Mutating a minibinder against a bdelloid pentatricopeptide repeat protein

The target was a pentatricopeptide repeat-containing protein from Bdelloidea, possibly a single domain of it.

Target sequence: MNSLFMFRRIVSLYQNLYKTSSISSSSLSSREIYSRMKKLIDSKEYKKTLDFFDQQSHSCTDFEINLALKACISLNEYQRGMNIRKKLSQNSLNNPYIQTTLIQFYSESFISSIIQLLLDVRQQ

Starting binder sequence: MSDEEFDEESKRLLNALIDELREVKRNRARVSREAYERILKIYRELLELRAETYKIKSPKVRRAVFSRLSKTIYAAELFFAYVKAMYGN

Every structure and binding outcome described here was computed, not measured.

The first design was L17I/R22Y/L78W. Binder Leu17 had touched target Leu118, Arg22 had sat near the like charge of target Arg122, and Leu78 had rested on target Phe110 and Ile114. The combination was predicted to be neutral, so the starting binder remained the parent sequence. Ile17 kept its contact and Tyr22 reached target Ile115, while Trp78 traded target Ile114 for Leu13. Gains and losses may have cancelled.

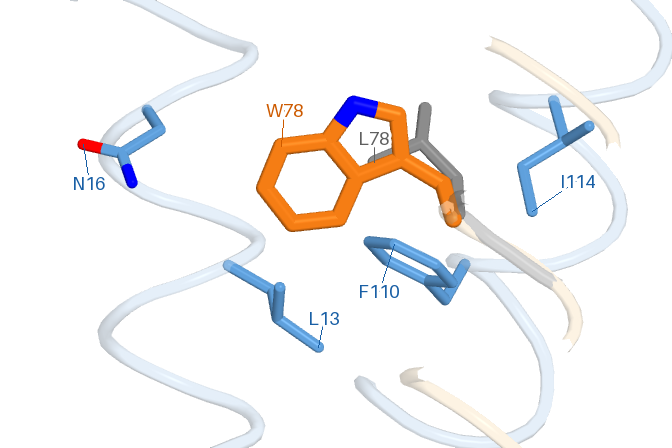
L78W near target Leu13, Phe110 and Ile114, with the old binder overlaid on the new pose, the old side chain gray, the new one orange and target residues blue. The close-ups each come from a single predicted structure, whose polar contacts are dashed; the discussion ignores those that don't recur across predictions.

N15D/L78A changed binder Asn15, which hydrogen-bonded to target Arg122, along with Leu78 over target Phe110 and Ile114. Predicted binding was about the same. Asp15 formed a salt bridge with the arginine and Ala78 retained both neighbors, suggesting that position 78 did not need bulk.

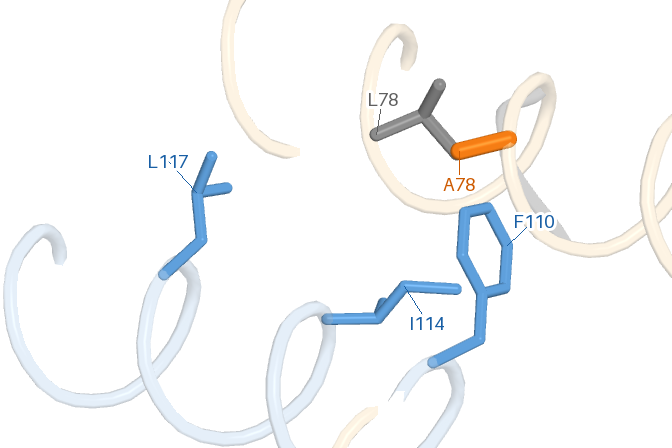
L78A beside target Phe110, Ile114 and Leu117.

In K25L/T72D/F79M, the mutations replaced Lys25, hydrogen-bonded to target Asn76, Tyr78 and Ser112, and Thr72 and Phe79, which touched target Leu118 and Ile111 respectively. This design was predicted to bind far worse, and no reliable binding arrangement emerged. Leucine cannot make the lysine's hydrogen bonds, and aspartate would put a charge against a hydrophobic surface, so either could have contributed.

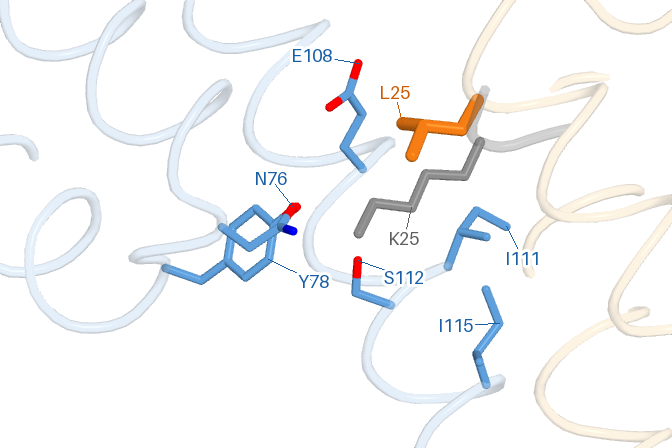
K25L overlaid on the earlier design's pose, near target Asn76, Tyr78, Glu108 and Ser112.

R22L/Y82L removed the binder arginine near target Arg122 and the tyrosine lying against target Ser107, Phe110 and Ile111. The pair was predicted to strengthen binding and became the parent sequence. Leu22 and binder Lys25 both now contacted target Ile115, while Leu82 kept Phe110 and Ile111. Exchanging charge repulsion for hydrophobic contact was a plausible cause, although neither mutation was tested alone.

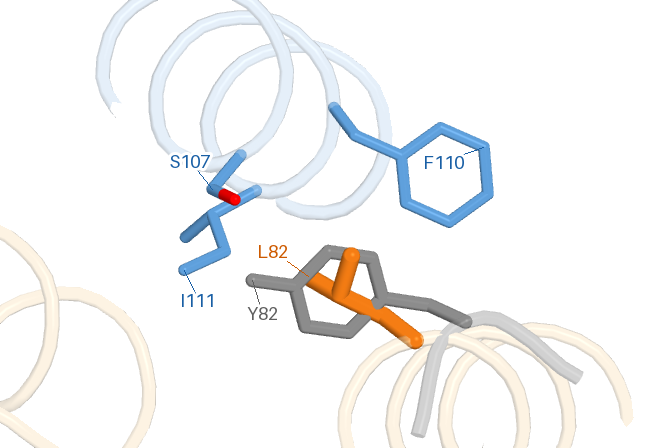
Y82L against target Ser107, Phe110 and Ile111.

Next came L14T/K71I/L82Y. Leu14 had spanned target Leu118, Val121 and Arg122, Lys71 had touched target Val121 and hydrogen-bonded to Gln124, and Leu82 had met target Phe110 and Ile111. The result was expected to be a weaker binder. Tyr82 regained target Ser107, but Thr14 reached only Leu118, and Ile71 gave up the hydrogen bond while adding target Leu117. The losses at 14 and 71 may have outweighed the gains.

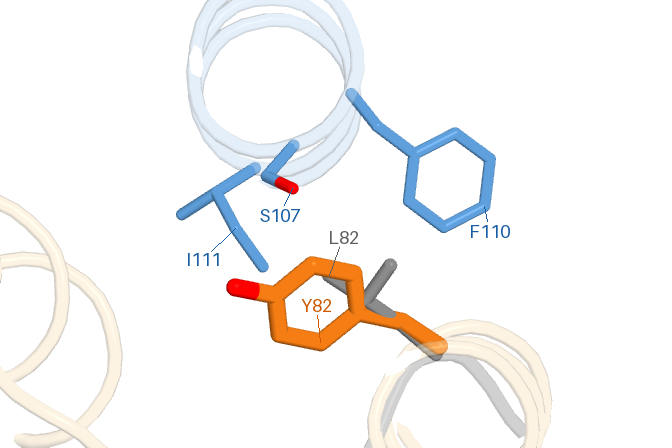
L82Y with target Ser107, Phe110 and Ile111.

L22A/L78R/L82V replaced three binder leucines that together covered target Phe110, Ile111, Ile114 and Ile115. It was predicted to weaken binding. Ala22 only grazed Ile115, Arg78 kept just Ile114, and Val82 just Phe110. Shorter side chains and a new charge probably suited this hydrophobic stretch poorly.

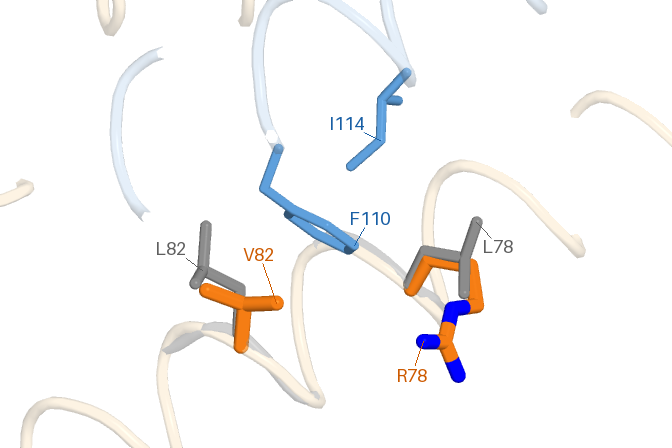
L82V and L78R near target Phe110 and Ile114, with the old binder overlaid on the new pose.

L14Y/R28G/L82F altered Leu14 (on target Leu118, Val121 and Arg122), Leu82 (on target Phe110 and Ile111) and loop residue Arg28, which contacted target Ile73, hydrogen-bonded to its backbone and formed a salt bridge with Glu108. Little change in binding was predicted. Tyr14 hydrogen-bonded to the target Leu118 backbone and Phe82 added target Ser107, perhaps offsetting the near-total loss of contact at Gly28.

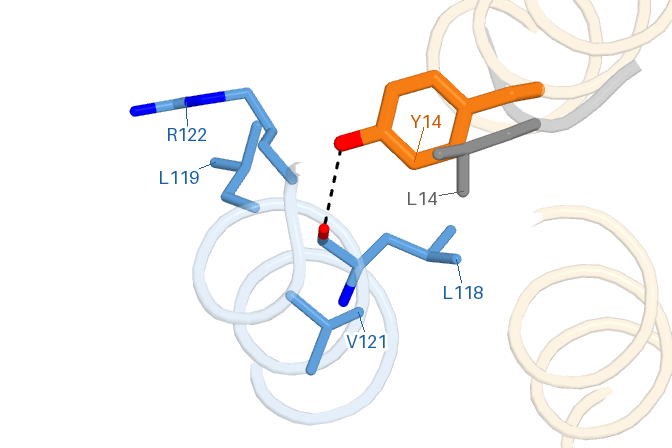
L14Y beside target Leu118, Val121 and Arg122.

Before K25T/K71F/M86Y, Lys25 had hydrogen-bonded to target Asn76 and Ser112 and touched Ile115, Lys71 had engaged target Val121 and Gln124, and Met86 had brushed target Ser107. The mutations were predicted to be deleterious. Thr25 touched only target Ile111, Phe71 kept Val121, and Tyr86 reached target Ile103. The new hydrophobic contacts apparently did not make up for the hydrogen bonds of the two lysines.

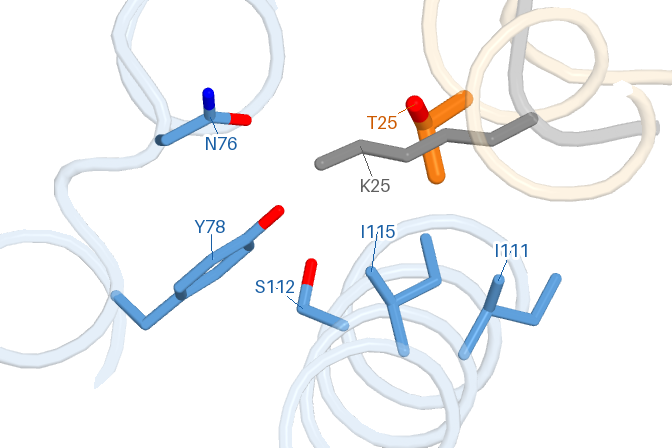
K25T near target Asn76, Ile111, Ser112 and Ile115.

L21F/R68Q/A75L involved Leu21 on target Ile114 and Ile115, Arg68 on target Val121, and Ala75 on target Leu118. Binding was predicted to stay similar. Phe21 added Leu118 and Leu75 added target Leu117, but Gln68 drew away from Val121, and binder Thr72 and Tyr74 lost their contacts. The larger side chains seemed mainly to take over surface their neighbors had covered.

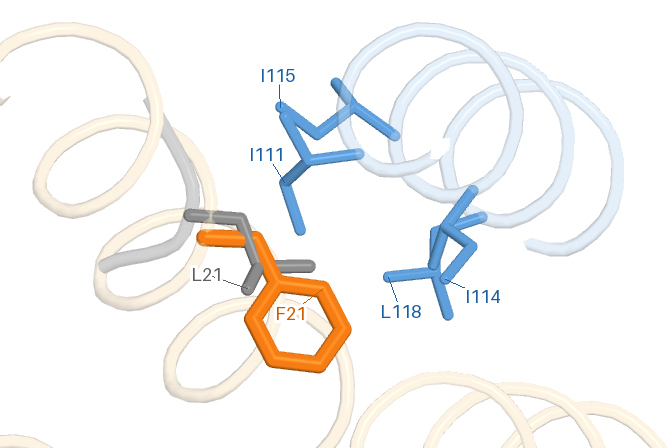
L21F among target Ile111, Ile114, Ile115 and Leu118.

K25Y/L78M/L82I changed the lysine at target Asn76, Ser112 and Ile115, and the two leucines covering target Phe110, Ile111 and Ile114. A weaker binder was expected. Tyr25 lay against target Ile111, Ser112 and Ile115 without hydrogen bonding, Met78 lost Phe110, and Ile82 lost Ile111. Both the missing polar contacts and the thinner packing could have mattered.

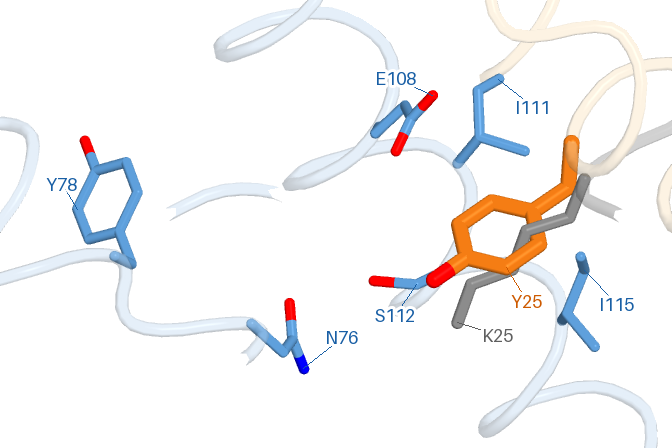
K25Y near target Asn76, Ile111, Ser112 and Ile115.

With I18F/L22M/L78Q, the residues replaced were Ile18 on target Leu118, Leu119 and Arg122, Leu22 on target Ile115, and Leu78 on target Phe110 and Ile114. The design was predicted to bind worse. All those contacts survived and Phe18 added Ile115, so contacts did not explain the result. A polar glutamine against hydrophobic side chains was one possible cost.

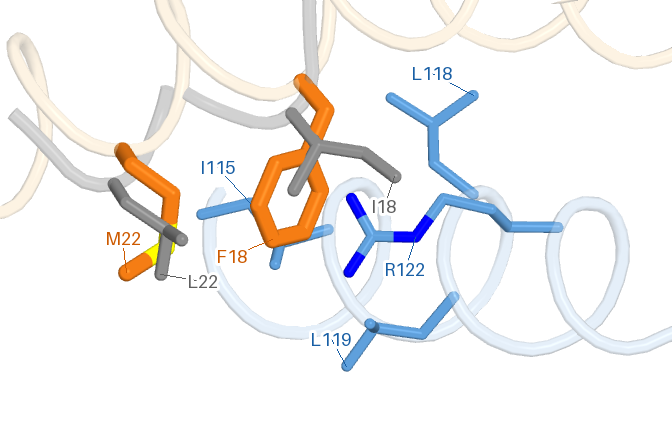
I18F and L22M facing target Ile115, Leu118, Leu119 and Arg122.

I18L/Y74W/L78I revisited the same Ile18 and Leu78 sites and changed Tyr74, which leaned on target Leu117. These mutations were predicted to weaken binding. Leu18 exchanged target Arg122 for Ile115, Trp74 kept Leu117, Ile78 lost target Phe110, and binder Lys71 lost its hydrogen bond to target Gln124. Even chemically conservative swaps may have disturbed the fit.

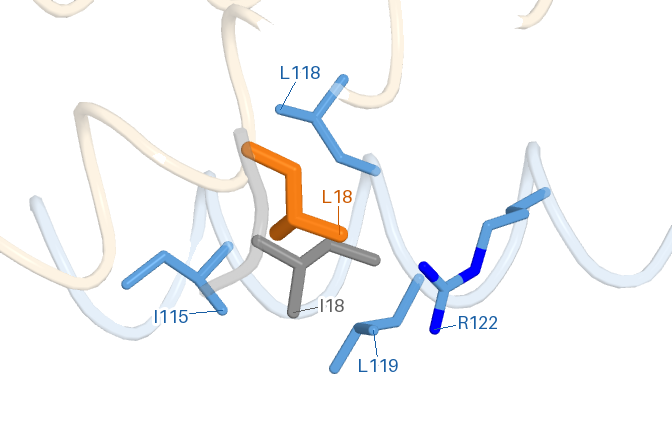
I18L alongside target Ile115, Leu118, Leu119 and Arg122.

R28G/E77G/L82Y replaced Arg28 at target Ile73 and Glu108, Glu77, which had no lasting target contact, and Leu82 at target Phe110 and Ile111. The combination was predicted to be beneficial and became the parent sequence. The Gly28 backbone hydrogen-bonded to target Gln104, binder Lys25 took over the Glu108 salt bridge, and Tyr82 added target Ser107. Gly77 stayed out of contact. Glycine may have let the loop settle differently, but R28G and L82Y had each appeared earlier without a predicted gain, so the benefit probably depended on the combination.

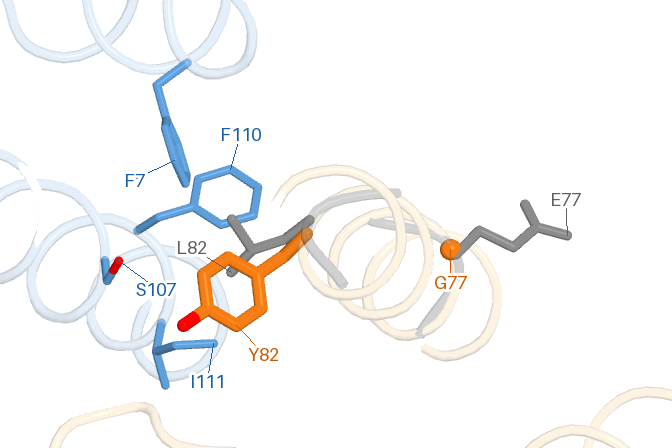
L82Y and E77G with target Phe7, Ser107, Phe110 and Ile111, the old binder overlaid on the new pose.

G28R/A75F/Y82L reversed two of those mutations, at the glycine bonded to target Gln104 and the tyrosine on target Ser107, Phe110 and Ile111, and enlarged Ala75 over target Leu118. It was expected to be a weaker binder. The binder shifted, with Phe75 spanning target Leu117, Leu118 and Val121. Arg28 made only glancing contact, Leu82 lost Ser107, and binder Lys25 lost its salt bridge. The bulky ring, the reversals or both could have been responsible.

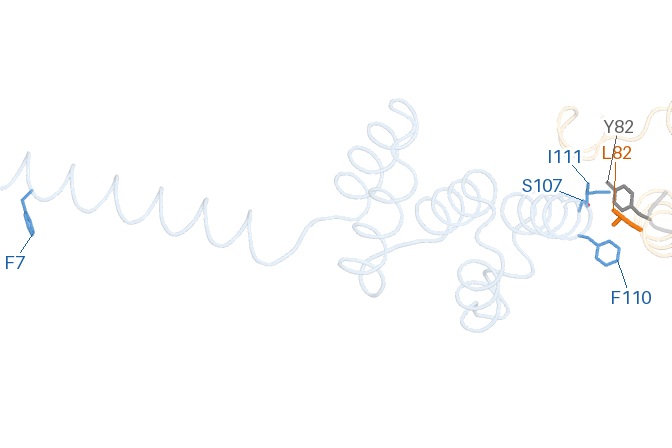
Y82L near target Phe7, Ser107, Phe110 and Ile111.

N15E/L78F changed the asparagine hydrogen-bonded to target Arg122 and Leu78, which in this parent sequence touched only target Ile114. The effect was predicted to be neutral. Glu15 formed a salt bridge with Arg122 and Phe78 added target Phe110 and Leu117, while binder Ile18 lost Arg122 and Tyr74 lost Leu117. As with Asp15, pairing charges brought no evident advantage, perhaps because water competes for such groups.

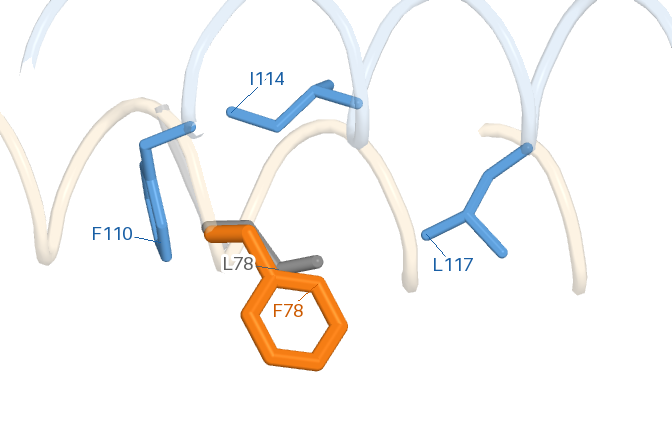
L78F against target Phe110, Ile114 and Leu117.

In R33E/Y74F, Arg33 had no persistent target contact and Tyr74 touched target Leu117. Predicted binding hardly moved. Glu33 remained uninvolved and Phe74 kept the contact, suggesting that the tyrosine hydroxyl was dispensable.

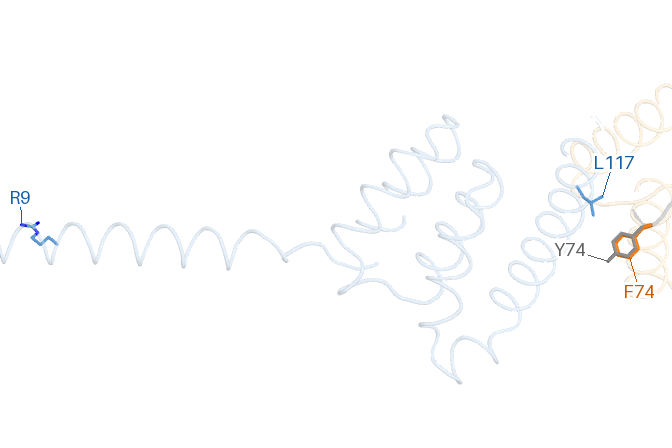
Y74F with target Arg9 and Leu117.

L14Y/L22V replaced the leucine on target Leu118, Val121 and Arg122 and the one on target Ile115. The pair was predicted to be deleterious. Tyr14 kept its neighbors and hydrogen-bonded to the target backbone at Leu118 and Arg122, but Val22 scarcely reached Ile115, and binder Ile18 lost target Leu119 and Arg122. Since an earlier design had tolerated L14Y, shortening residue 22 was the likelier cause.

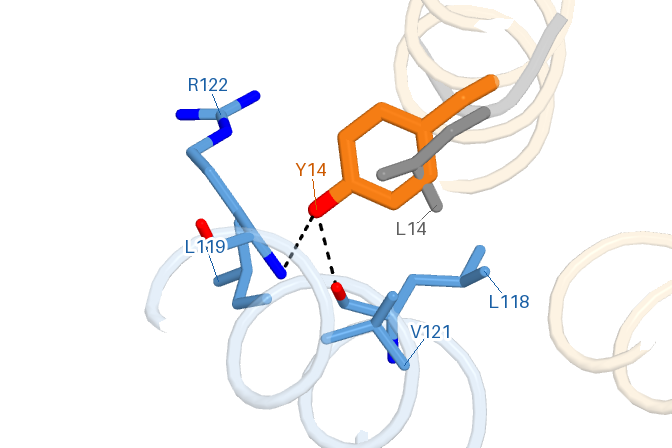
L14Y next to target Leu118, Leu119, Val121 and Arg122.

I18T/V24I/Y82F mutated Ile18 on target Leu118, Leu119 and Arg122, Val24 on target Ile111, and Tyr82 on target Ser107, Phe110 and Ile111. It was predicted to bind about as well as the parent sequence. Phe82 preserved the tyrosine's contacts, suggesting that the ring sufficed. Thr18 and Ile24 only skimmed the target and binder Leu14 lost Leu118, leaving the absence of a penalty unexplained.

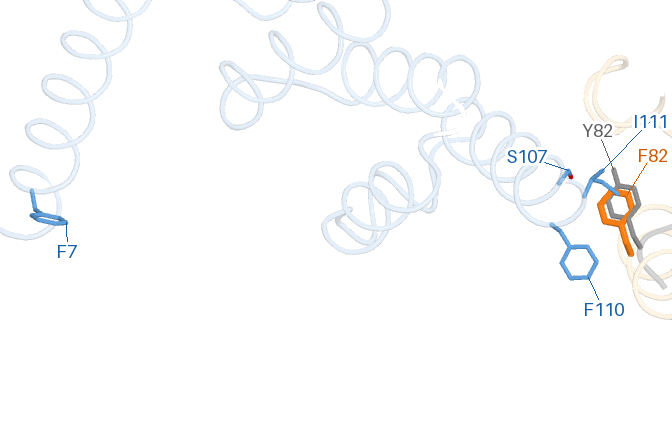
Y82F with target Phe7, Ser107, Phe110 and Ile111.

R68Q/A85L changed Arg68 on target Val121 and Ala85, which lightly touched target Met6. The mutations were predicted to be neutral. Gln68 made only faint contact and Leu85 none that persisted, so both positions appeared peripheral.

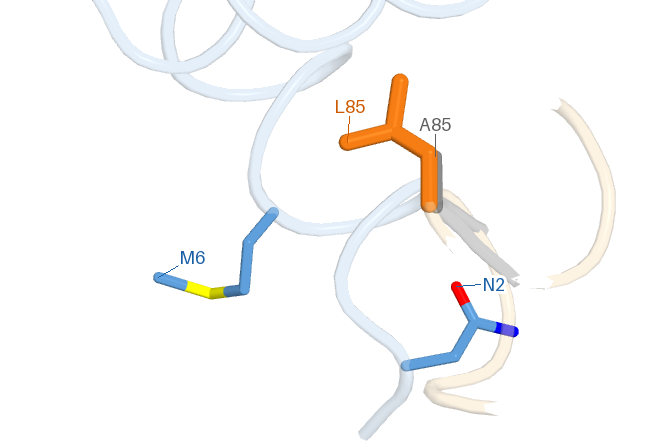
A85L near target Asn2 and Met6.

The best design overall carried R22L/R28G/E77G, with position 82 back at tyrosine. It was predicted to bind far better than the starting binder, with a confidently modelled interface.

Final binder sequence: MSDEEFDEESKRLLNALIDELLEVKRNGARVSREAYERILKIYRELLELRAETYKIKSPKVRRAVFSRLSKTIYAAGLFFAYVKAMYGN

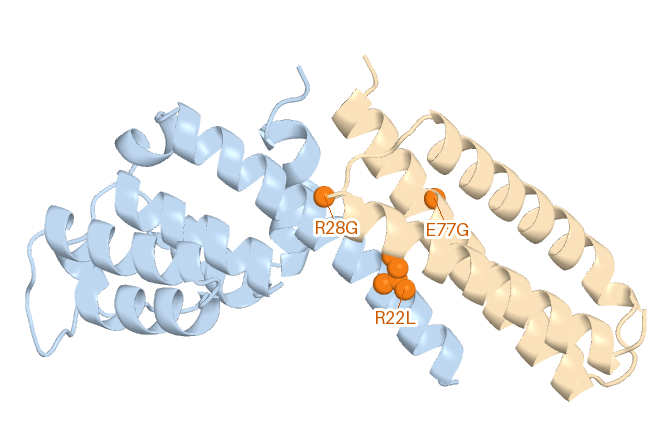
The final complex, with the target pale blue, the binder pale orange and side chains differing from the start as orange spheres.

The predictions favored covering the target's hydrophobic helical face, from Phe110 to Val121, with the binder's first and third helices. Binder Leu14, Leu17, Ile18, Leu21 and Leu22 supplied one side, and Thr72, Tyr74, Ala75, Leu78 and Tyr82 the other. Leucine at 22 reached target Ile115 without placing a positive charge near Arg122. An aromatic ring at 82 covered target Ser107, Phe110 and Ile111, although leucine also served in one improved design.

The favored polar contacts were binder Lys25 with target Asn76 and Glu108, the Gly28 backbone with target Gln104, and Lys71 with target Gln124. Every design replacing either lysine was predicted to bind worse, though always alongside other mutations. Positions 15, 33, 68 and 85 tolerated the changes tried.

With the same caveat about combined mutations, the predictions argued against short side chains at 14 and 22, valine or isoleucine at 82, charged or polar residues at 78, aspartate at 72 and phenylalanine at 75. Added bulk often just displaced a neighbor's contact, so the modelled preference was for well-fitting hydrophobic side chains flanked by the two lysines.